# Fitting a nanobody to an aromatic strand on a cupin

How does a binder hold on to a flat patch of protein? The site on this cupin domain-containing protein from Candidatus Kryptonia is built largely from strands, with aromatic and greasy side chains to cover, backbone groups to hydrogen-bond, and charges of both signs nearby. A nanobody has to meet all these demands with the same few loops.

Target sequence: MKLTRWDKSYKPDVEELKNILRSEGMTPYIWMDEPGTYYGNHSHAFDEVRWVVSGKMRYGVNNEEFVLGPGDRLDLPAGTIHWARVEGDEPVVYLCASK

Starting nanobody: QVQLQESGGGLVQPGGSLRLSCTASESIFKRSNMGWYRQISGKERELVARILHGAPIPDYSDSVKGRFTITRDNTKNTVYLQMNSLKRGDTAVYYCNAMYKIGGEPYEIWGQGTQVTVSS

Here is the predicted structure of the unmutated complex.
């Protein structure tokens, strides 16, 4: 897996992030999850990317936990078992893509 | 079986307006990003506008931004596309789309399409 933290002084712009994912050969879509949303341990048959625009999402991967905030990107190889939960009391908005 | 019911297409002059409607079942509507795609003759189907489930956050293609407005009415399980300042290049079949997730996997449902023709 690869975790890339946002290192810019400005807030992530959803159109900029979409363009980056498209340049990598992906077709992103936007999604929103409400507080309390939980995706239990699962995996996908494809590589996936999740890129947070606003709010926070907590991930568990290989006995590690970390929180994605605005601009943080997670790349998960196919077959990687993970869980995800909305962090805090605000919705999370993020880009989803796969290859 | 009809899962998405579209209406509102037709013939209009350049500069005119149309409003498209798409109604879904409550179970599909409340869990789905609802939206509109179009297919211009001889081209691939392209996104026009969509609106997130759970929030009135719209997403527009650059070609329609400022002219089209997508809204959702959760009490009627209906999404609307208000199309203003129509141009001849907007002539296409417009398809309603619902995208939802099961177990983190996206699934899509498509309407039958409605023709919009912009011509004098």
């Amino acid at each position: 897996m690869k975790l890339t933290r946002w290192d810019k002084s400005y807030k992530p712009d959803v159109e900029e992030l979409k363009n980056i994912l498209r340049s990598e050969g992906m077709t992103p879509y936007i999604w929103m999850d409400e507080p309390g949303t939980y995706y239990g341990n699962h995996s996908h048959a494809f590589d996936e990317v999740r890129w947070v625009v606003s709010g926070k999402m907590r991930y568990g991967v290989n006995n590690e936990e970390f929180v994605l905030g605005p601009g943080d990107r997670l790349d998960l190889p196919a077959g990687t078992i993970h869980w995800a939960r909305v962090e805090g009391d605000e919705p999370v908005v993020y880009l989803c893509a796969s290859k | 079986q009809v899962q998405l019911q579209e209406s509102g297409g037709g013939l209009v002059q350049p500069g005119g307006s149309l409003r498209l409607s798409c109604t879904a079942s409550e179970s599909i509507f409340k869990r789905s990003n609802m939206g509109w795609y179009r297919q211009i003759s001889g081209k691939e189907r392209e996104l026009v506008a969509r609106i997130l489930h759970g929030a009135p956050i719209p997403d527009y293609s650059d070609s329609v931004k400022g002219r089209f407005t997508i809204t959702r009415d959760n009490t009627k399980n209906t999404v609307y596309l208000q199309m203003n300042s129509l141009k001849r290049g907007d002539t296409a079949v417009y398809y309603c789309n619902a995208m939802y997730k099961i177990g983190g996997e996206p699934y899509e449902i498509w309407g039958q399409g409605t023709q919009v023709t912009v011509s004098s």

Every structure and binding outcome here is computed, and none is measured. Numbering is sequential along each chain, without an antibody scheme.

At the start, the binder's Asn33 in CDR1 and His53 in CDR2 hydrogen-bond to the target's backbone at Ile30 and Met32, respectively. Met99 and Lys101 in CDR3 lie against the target's Tyr29 and Trp31. Each round swaps binder residues in the best design so far, the baseline.

## The charged residues of CDR2 and CDR3

Where does a variant with aspartate 59 to histidine and lysine 101 to tryptophan stand against the baseline? It is predicted to fall far behind. Asp59, in CDR2, forms a salt bridge with the target's Lys18, despite Glu15 nearby, while Lys101 rests on the target's Tyr29 and Trp31. The variant gives up both charges and has no reliable pose, so we cannot divide the blame.

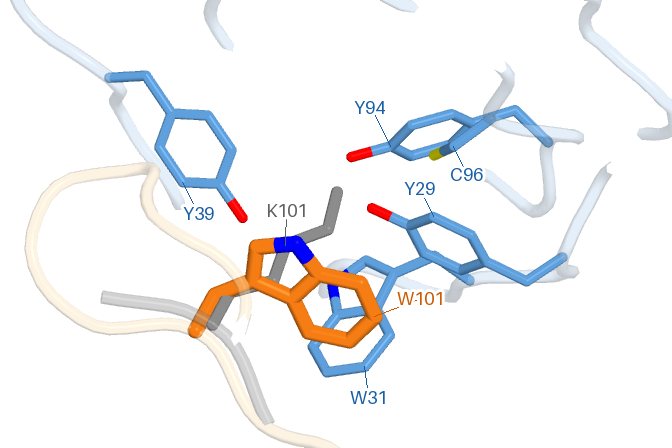
Lysine 101 to tryptophan, laid onto the earlier pose near the target's Tyr29, Trp31 and Tyr39, with the old side chain gray, the new one orange and target residues blue. The close-ups each come from a single predicted structure, whose polar contacts are dashed; a bond that most other predictions lack is treated as absent in the text.

Are alanine 55 to serine and aspartate 59 to phenylalanine likely to hurt? Yes, predicted binding drops sharply. Ala55, in CDR2, has no steady contact to lose, whereas phenylalanine cannot replace the salt bridge to the target's Lys18. That makes Asp59 the likelier cause, but the swaps come together and the complex is too uncertain to inspect.

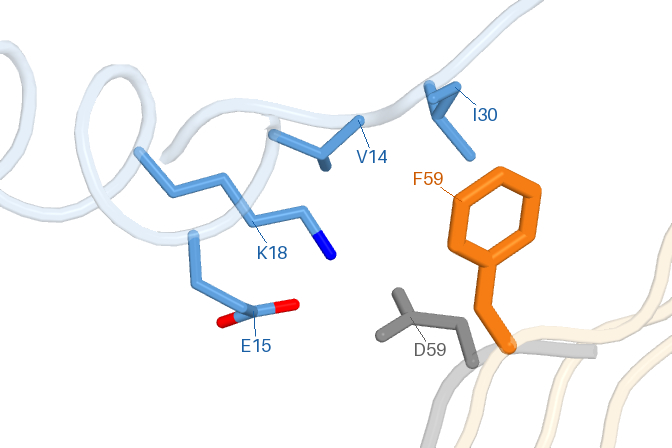
Aspartate 59 to phenylalanine, with the target's Glu15, Lys18 and Ile30.

What does lysine 101 to methionine do on its own? It weakens predicted binding, and no dependable pose emerges. This is surprising, since methionine keeps a long, flexible chain and removes a positive charge close to the target's Arg50. Lysine's amine may be earning its place, perhaps through attraction to the aromatic rings.

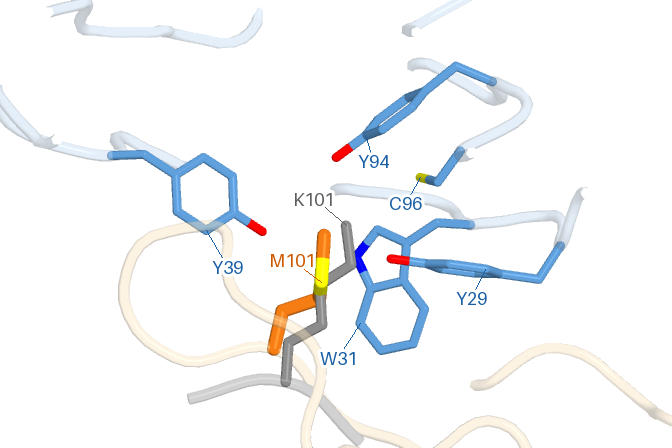
Lysine 101 to methionine, with the target's Tyr29, Trp31 and Tyr39.

Does a variant with lysine 101 to glutamine and proline 106 to leucine retain less affinity? Yes, much less, according to the model, which cannot place it with confidence. Glutamine is polar but shorter and uncharged. Pro106 only grazes the target's Tyr29, yet replacing it may loosen CDR3. Either swap could be responsible, and the starting design remains the baseline.

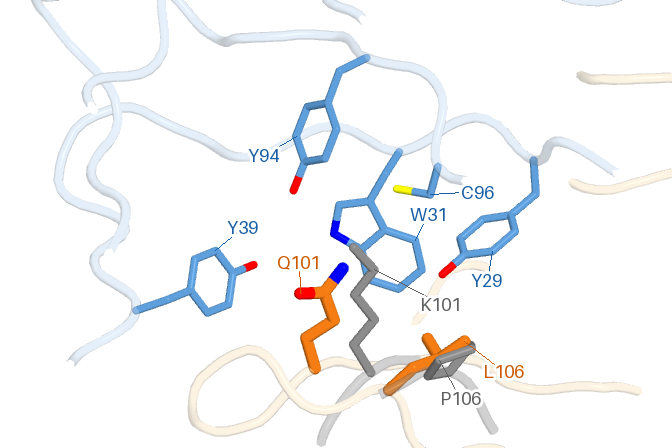
Lysine 101 to glutamine and proline 106 to leucine, with the target's Tyr29, Trp31 and Tyr39.

## Along the strand from Tyr29 to Met32

After leucine 52 to valine, does the binder attach better? Yes, it is predicted to attach far better, and this becomes the baseline. Leu52, in CDR2, touches the target's Ile30 and Met32, while the shorter valine keeps only Ile30. Meanwhile the binder's Ile57 reaches the target's Val93, and Asp59 comes against Ile30. Trimming one side chain seems to let the rest of the loop settle closer.

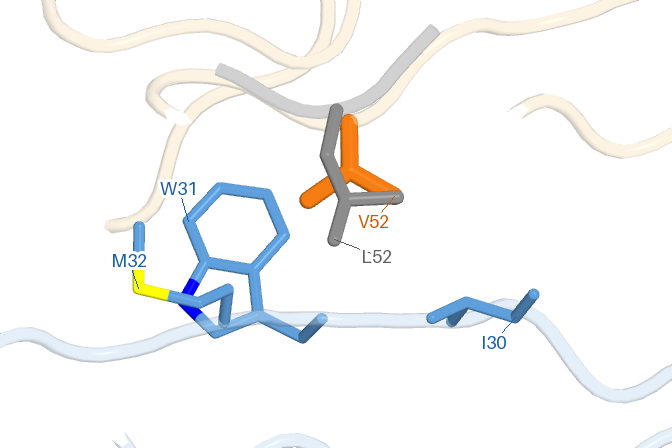
Leucine 52 to valine, with the target's Ile30, Trp31 and Met32.

Should methionine 99 to glutamate with glycine 104 to lysine be avoided? Yes, modelled binding falls steeply, leaving no trustworthy pose. Glutamate brings a negative charge to where Met99 covers the target's Tyr29 and Trp31. Lysine adds bulk and positive charge where Gly104 skims the target's Tyr39, His42, His44 and Arg50. Both are plausible liabilities.

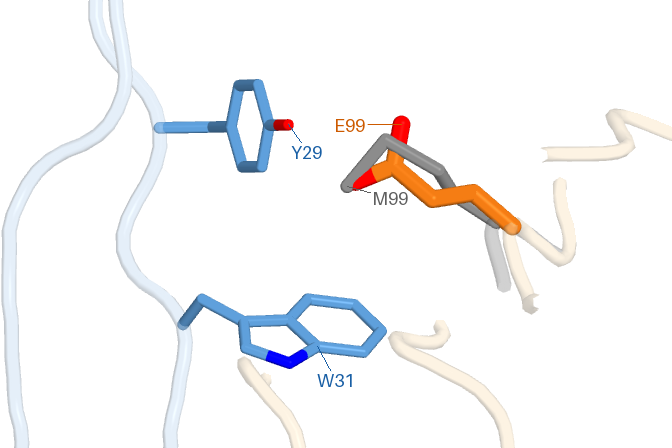
Methionine 99 to glutamate, laid onto the earlier pose beside the target's Tyr29 and Trp31.

Where do histidine 53 to lysine and proline 106 to aspartate leave us? Ahead in the prediction, and both are carried forward. Lys53 does what histidine did, resting on the target's Trp31 and bonding to the backbone of Met32. Asp106 turns a glancing touch into a hydrogen bond with the target's Tyr29. The binder's Lys101 now also bonds to Tyr29 and reaches Tyr39, though Glu105 stops packing against the target's His44. The polar network around Tyr29 may explain the gain, but neither swap is tested alone.

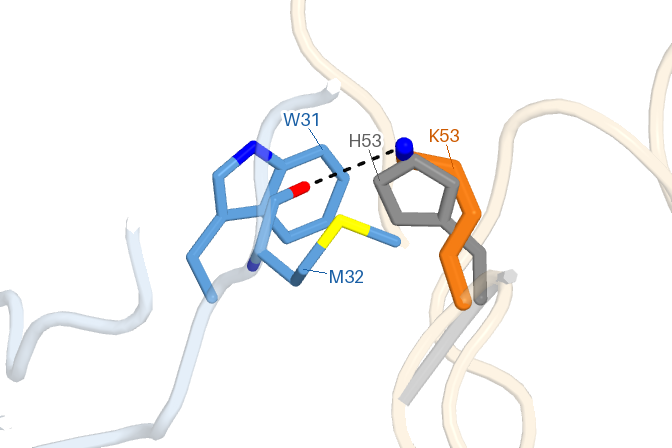
Histidine 53 to lysine, with the target's Trp31 and Met32.

Is alanine 55 to isoleucine likely to hurt? Yes, the computed loss is large. Alanine just brushes the target's Met32, while isoleucine presses on Ile30, Met32 and Val93. But the binder's Asn33 and Lys53 lose their hydrogen bonds to the target's backbone, and Lys53 leaves Trp31. The larger side chain apparently acts as a wedge, gaining greasy contact at the expense of the bonds that align the loops.

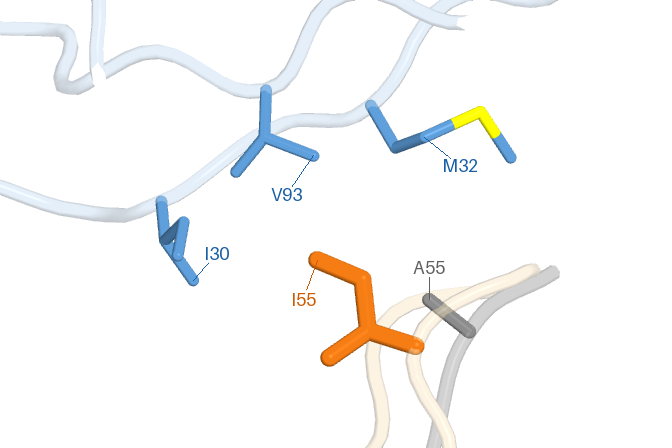
Alanine 55 to isoleucine, with the target's Ile30, Met32 and Val93.

## CDR3 and the target's rings

What do isoleucine 28 to leucine and lysine 101 to methionine do to binding? They are predicted to weaken it greatly. Position 28, in CDR1, makes no steady contact either way. Methionine still lies on the target's Tyr29, Trp31 and Tyr39 but cannot reproduce lysine's hydrogen bond to Tyr29, and the binder's Met99 slips off Trp31. New packing by Glu105 on the target's His44 and Asp106 on Tyr29 does not appear to compensate.

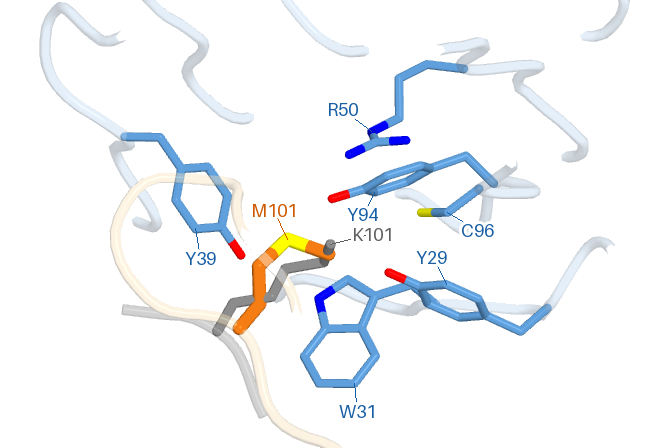
Lysine 101 to methionine, with the target's Tyr29, Trp31, Tyr39 and Arg50.

Does lysine 101 to methionine with glutamate 108 to glutamine retain less affinity? Yes, far less in the model. Position 108, in CDR3, stays clear of the target. The backbones of the binder's Gly103 and Gly104 find hydrogen bonds to the target's His42 and Arg50, respectively. However, positions 101 and 106 lose theirs to Tyr29, Glu105 loses its bond to His44, and Met99 again leaves Trp31. Together with the earlier lone swap, this suggests that Lys101 helps organize the loop, so the lysine stays.

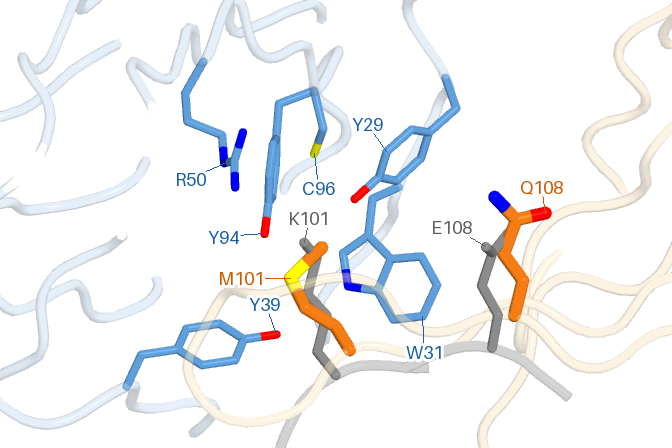
Lysine 101 to methionine and glutamate 108 to glutamine, with the target's Tyr29, Trp31, Tyr39 and Arg50.

After glutamate 105 to histidine, does the binder attach better? Yes, predicted binding improves, giving a new baseline. Glutamate's hydrogen bond to the target's His44 gives way to packing between the histidines, and the binder's own Arg50 gains a hydrogen bond to the backbone of the target's Pro28. A ring may suit this spot because an exposed carboxylate is already well served by water.

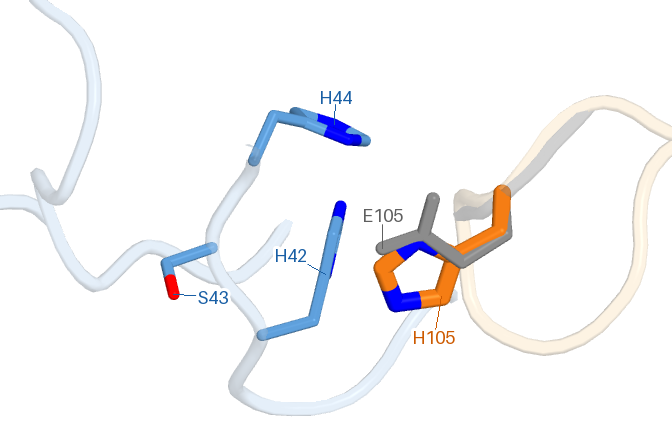
Glutamate 105 to histidine, with the target's His42, Ser43 and His44.

Should methionine 99 to isoleucine be avoided? Yes, computed binding drops a long way. Methionine spans the target's Tyr29 and Trp31, but isoleucine reaches only Tyr29, and the binder's Lys101 stops packing on that ring. Being hydrophobic is evidently not enough, and branching next to the backbone probably gives the wrong shape.

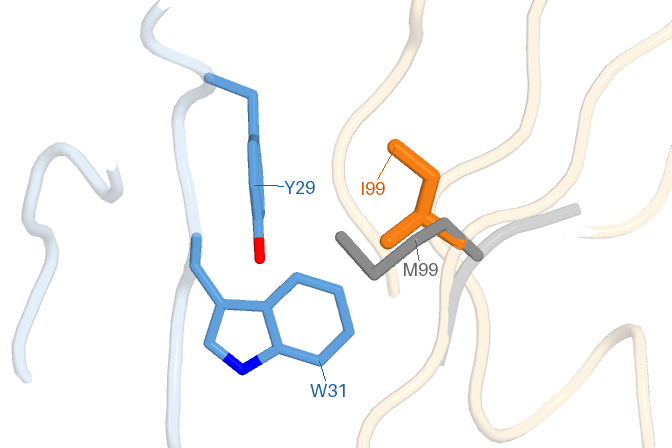
Methionine 99 to isoleucine, with the target's Tyr29 and Trp31.

Where does a variant with proline 58 to lysine and methionine 99 to leucine stand? It is predicted to be ahead, and it takes over as the baseline. Leucine branches one carbon farther out than isoleucine and keeps both Tyr29 and Trp31 of the target covered. The binder's Ile57 gains contact with the target's Ile30 and Asp106 with Tyr29, while its Arg50 lets go of Pro28. Position 58 has no steady contact before or after, but removing proline could relax CDR2, so the credit belongs to the pair.

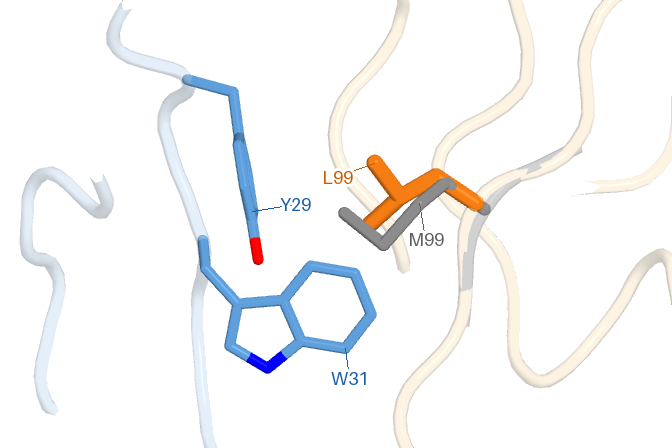
Methionine 99 to leucine, with the target's Tyr29 and Trp31.

## The turns of CDR2 and CDR3

Are glycine 54 to glutamate and isoleucine 57 to proline likely to hurt? Yes, the predicted penalty is severe. Glu54 lies against the target's Met32, which glycine hardly met, but Pro57 keeps Ile30 and loses Val93. The binder's Lys53, Asp59 and Lys101 also lose their packing on Trp31, Ile30 and Tyr29, respectively. Both swaps restrict the backbone, so a reshaped CDR2 may be shifting the whole binder.

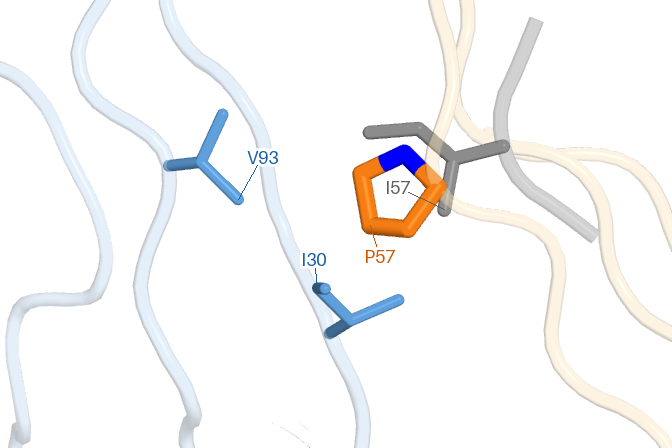
Isoleucine 57 to proline, with the target's Ile30 and Val93.

What do lysine 53 to proline and glycine 104 to arginine do? They greatly weaken modelled binding, and no convincing pose is found. Proline has neither lysine's reach toward the target's Trp31 nor a backbone NH to donate, which may cost the bond to Met32. Arginine may crowd the spot where glycine skims the target's Tyr39, His42 and His44. We cannot separate these effects.

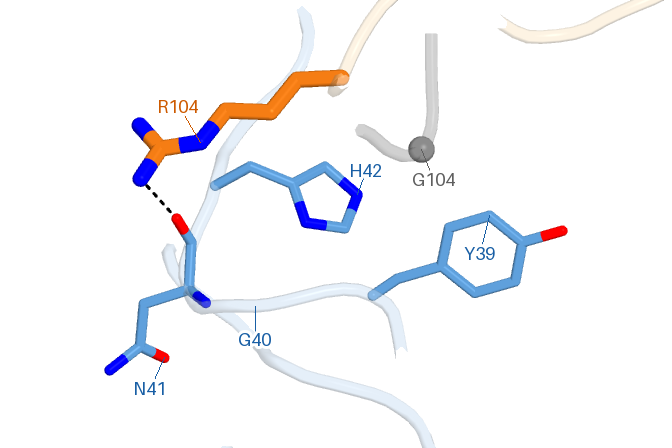
Glycine 104 to arginine, with the target's Tyr39, Asn41 and His42.

Does a variant with glycine 54 to phenylalanine and histidine 105 to tyrosine retain less affinity? Yes, it is expected to hold less. Tyr105 keeps the target's His44, adds His42 and hydrogen-bonds to the backbone of Ser43. Phe54, like glycine, only brushes the target's Met32 and Glu34, and the binder's Asp106 stops packing on Tyr29. The contacts do not clearly explain the decline, though giving up a flexible glycine might contribute.

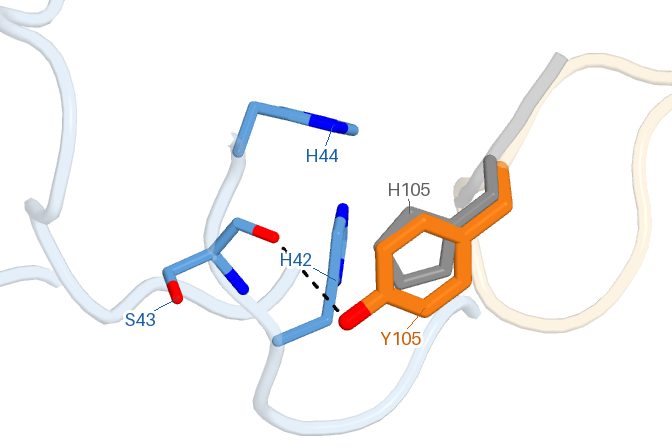
Histidine 105 to tyrosine, with the target's His42, Ser43 and His44.

After isoleucine 57 to leucine, does the binder attach better? No, it is predicted to attach about as before. Leucine keeps the target's Val93 and gives up Ile30, which suggests some tolerance for shape here. The baseline keeps its isoleucine.

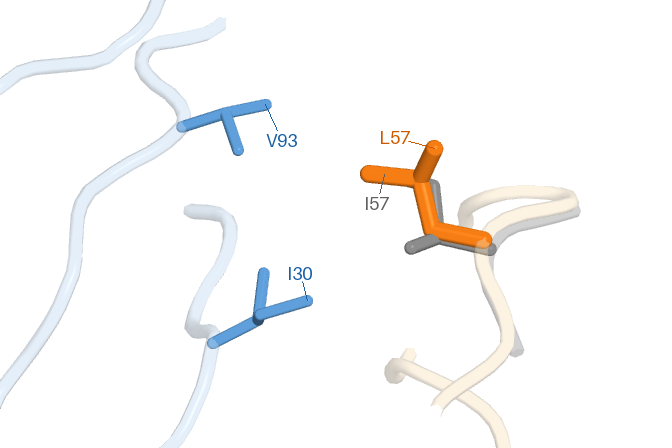
Isoleucine 57 to leucine, with the target's Ile30 and Val93.

## The whole interface

The best design carries Val52, Lys53, Lys58, Leu99, His105 and Asp106. It is predicted to bind far better than the starting nanobody, with a confidently modelled interface.

Final nanobody: QVQLQESGGGLVQPGGSLRLSCTASESIFKRSNMGWYRQISGKERELVARIVKGAPIKDYSDSVKGRFTITRDNTKNTVYLQMNSLKRGDTAVYYCNALYKIGGHDYEIWGQGTQVTVSS

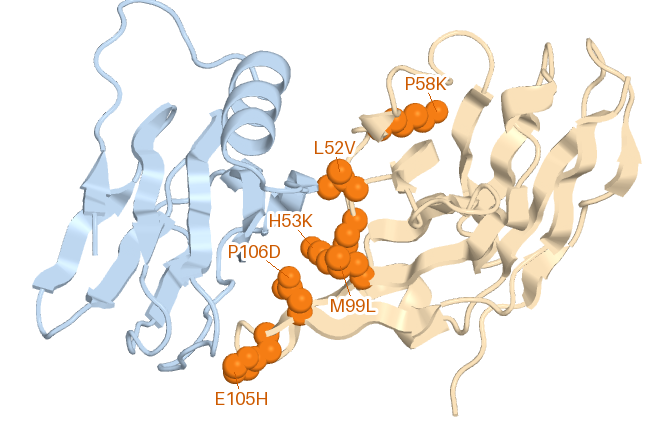
The final complex, with the target pale blue, the binder pale orange and side chains that differ from the start as orange spheres.

So what does this target want from a binder? The predictions favor close contact with its strand from Tyr29 to Met32, aligned by hydrogen bonds from the binder's Asn33 and Lys53 to the target's backbone. In CDR2 they favor a compact valine at 52, a small alanine at 55, and isoleucine or leucine at 57 to meet the target's Val93. Asp59, opposite the target's Lys18, seems worth keeping, although it is never changed alone.

In CDR3 they favor leucine or methionine at 99 across the target's Tyr29 and Trp31, lysine at 101 and aspartate at 106 bonding to Tyr29, and histidine at 105 against His44. They disfavor isoleucine at 55 or 99 and the removal of Lys101. With less certainty, because those swaps come in pairs, they also disfavor a negative charge at 99, proline at 53 or 57, and large side chains in place of Gly54 or Gly104. Added contact is a poor trade in these models when it displaces the hydrogen bonds to the strand.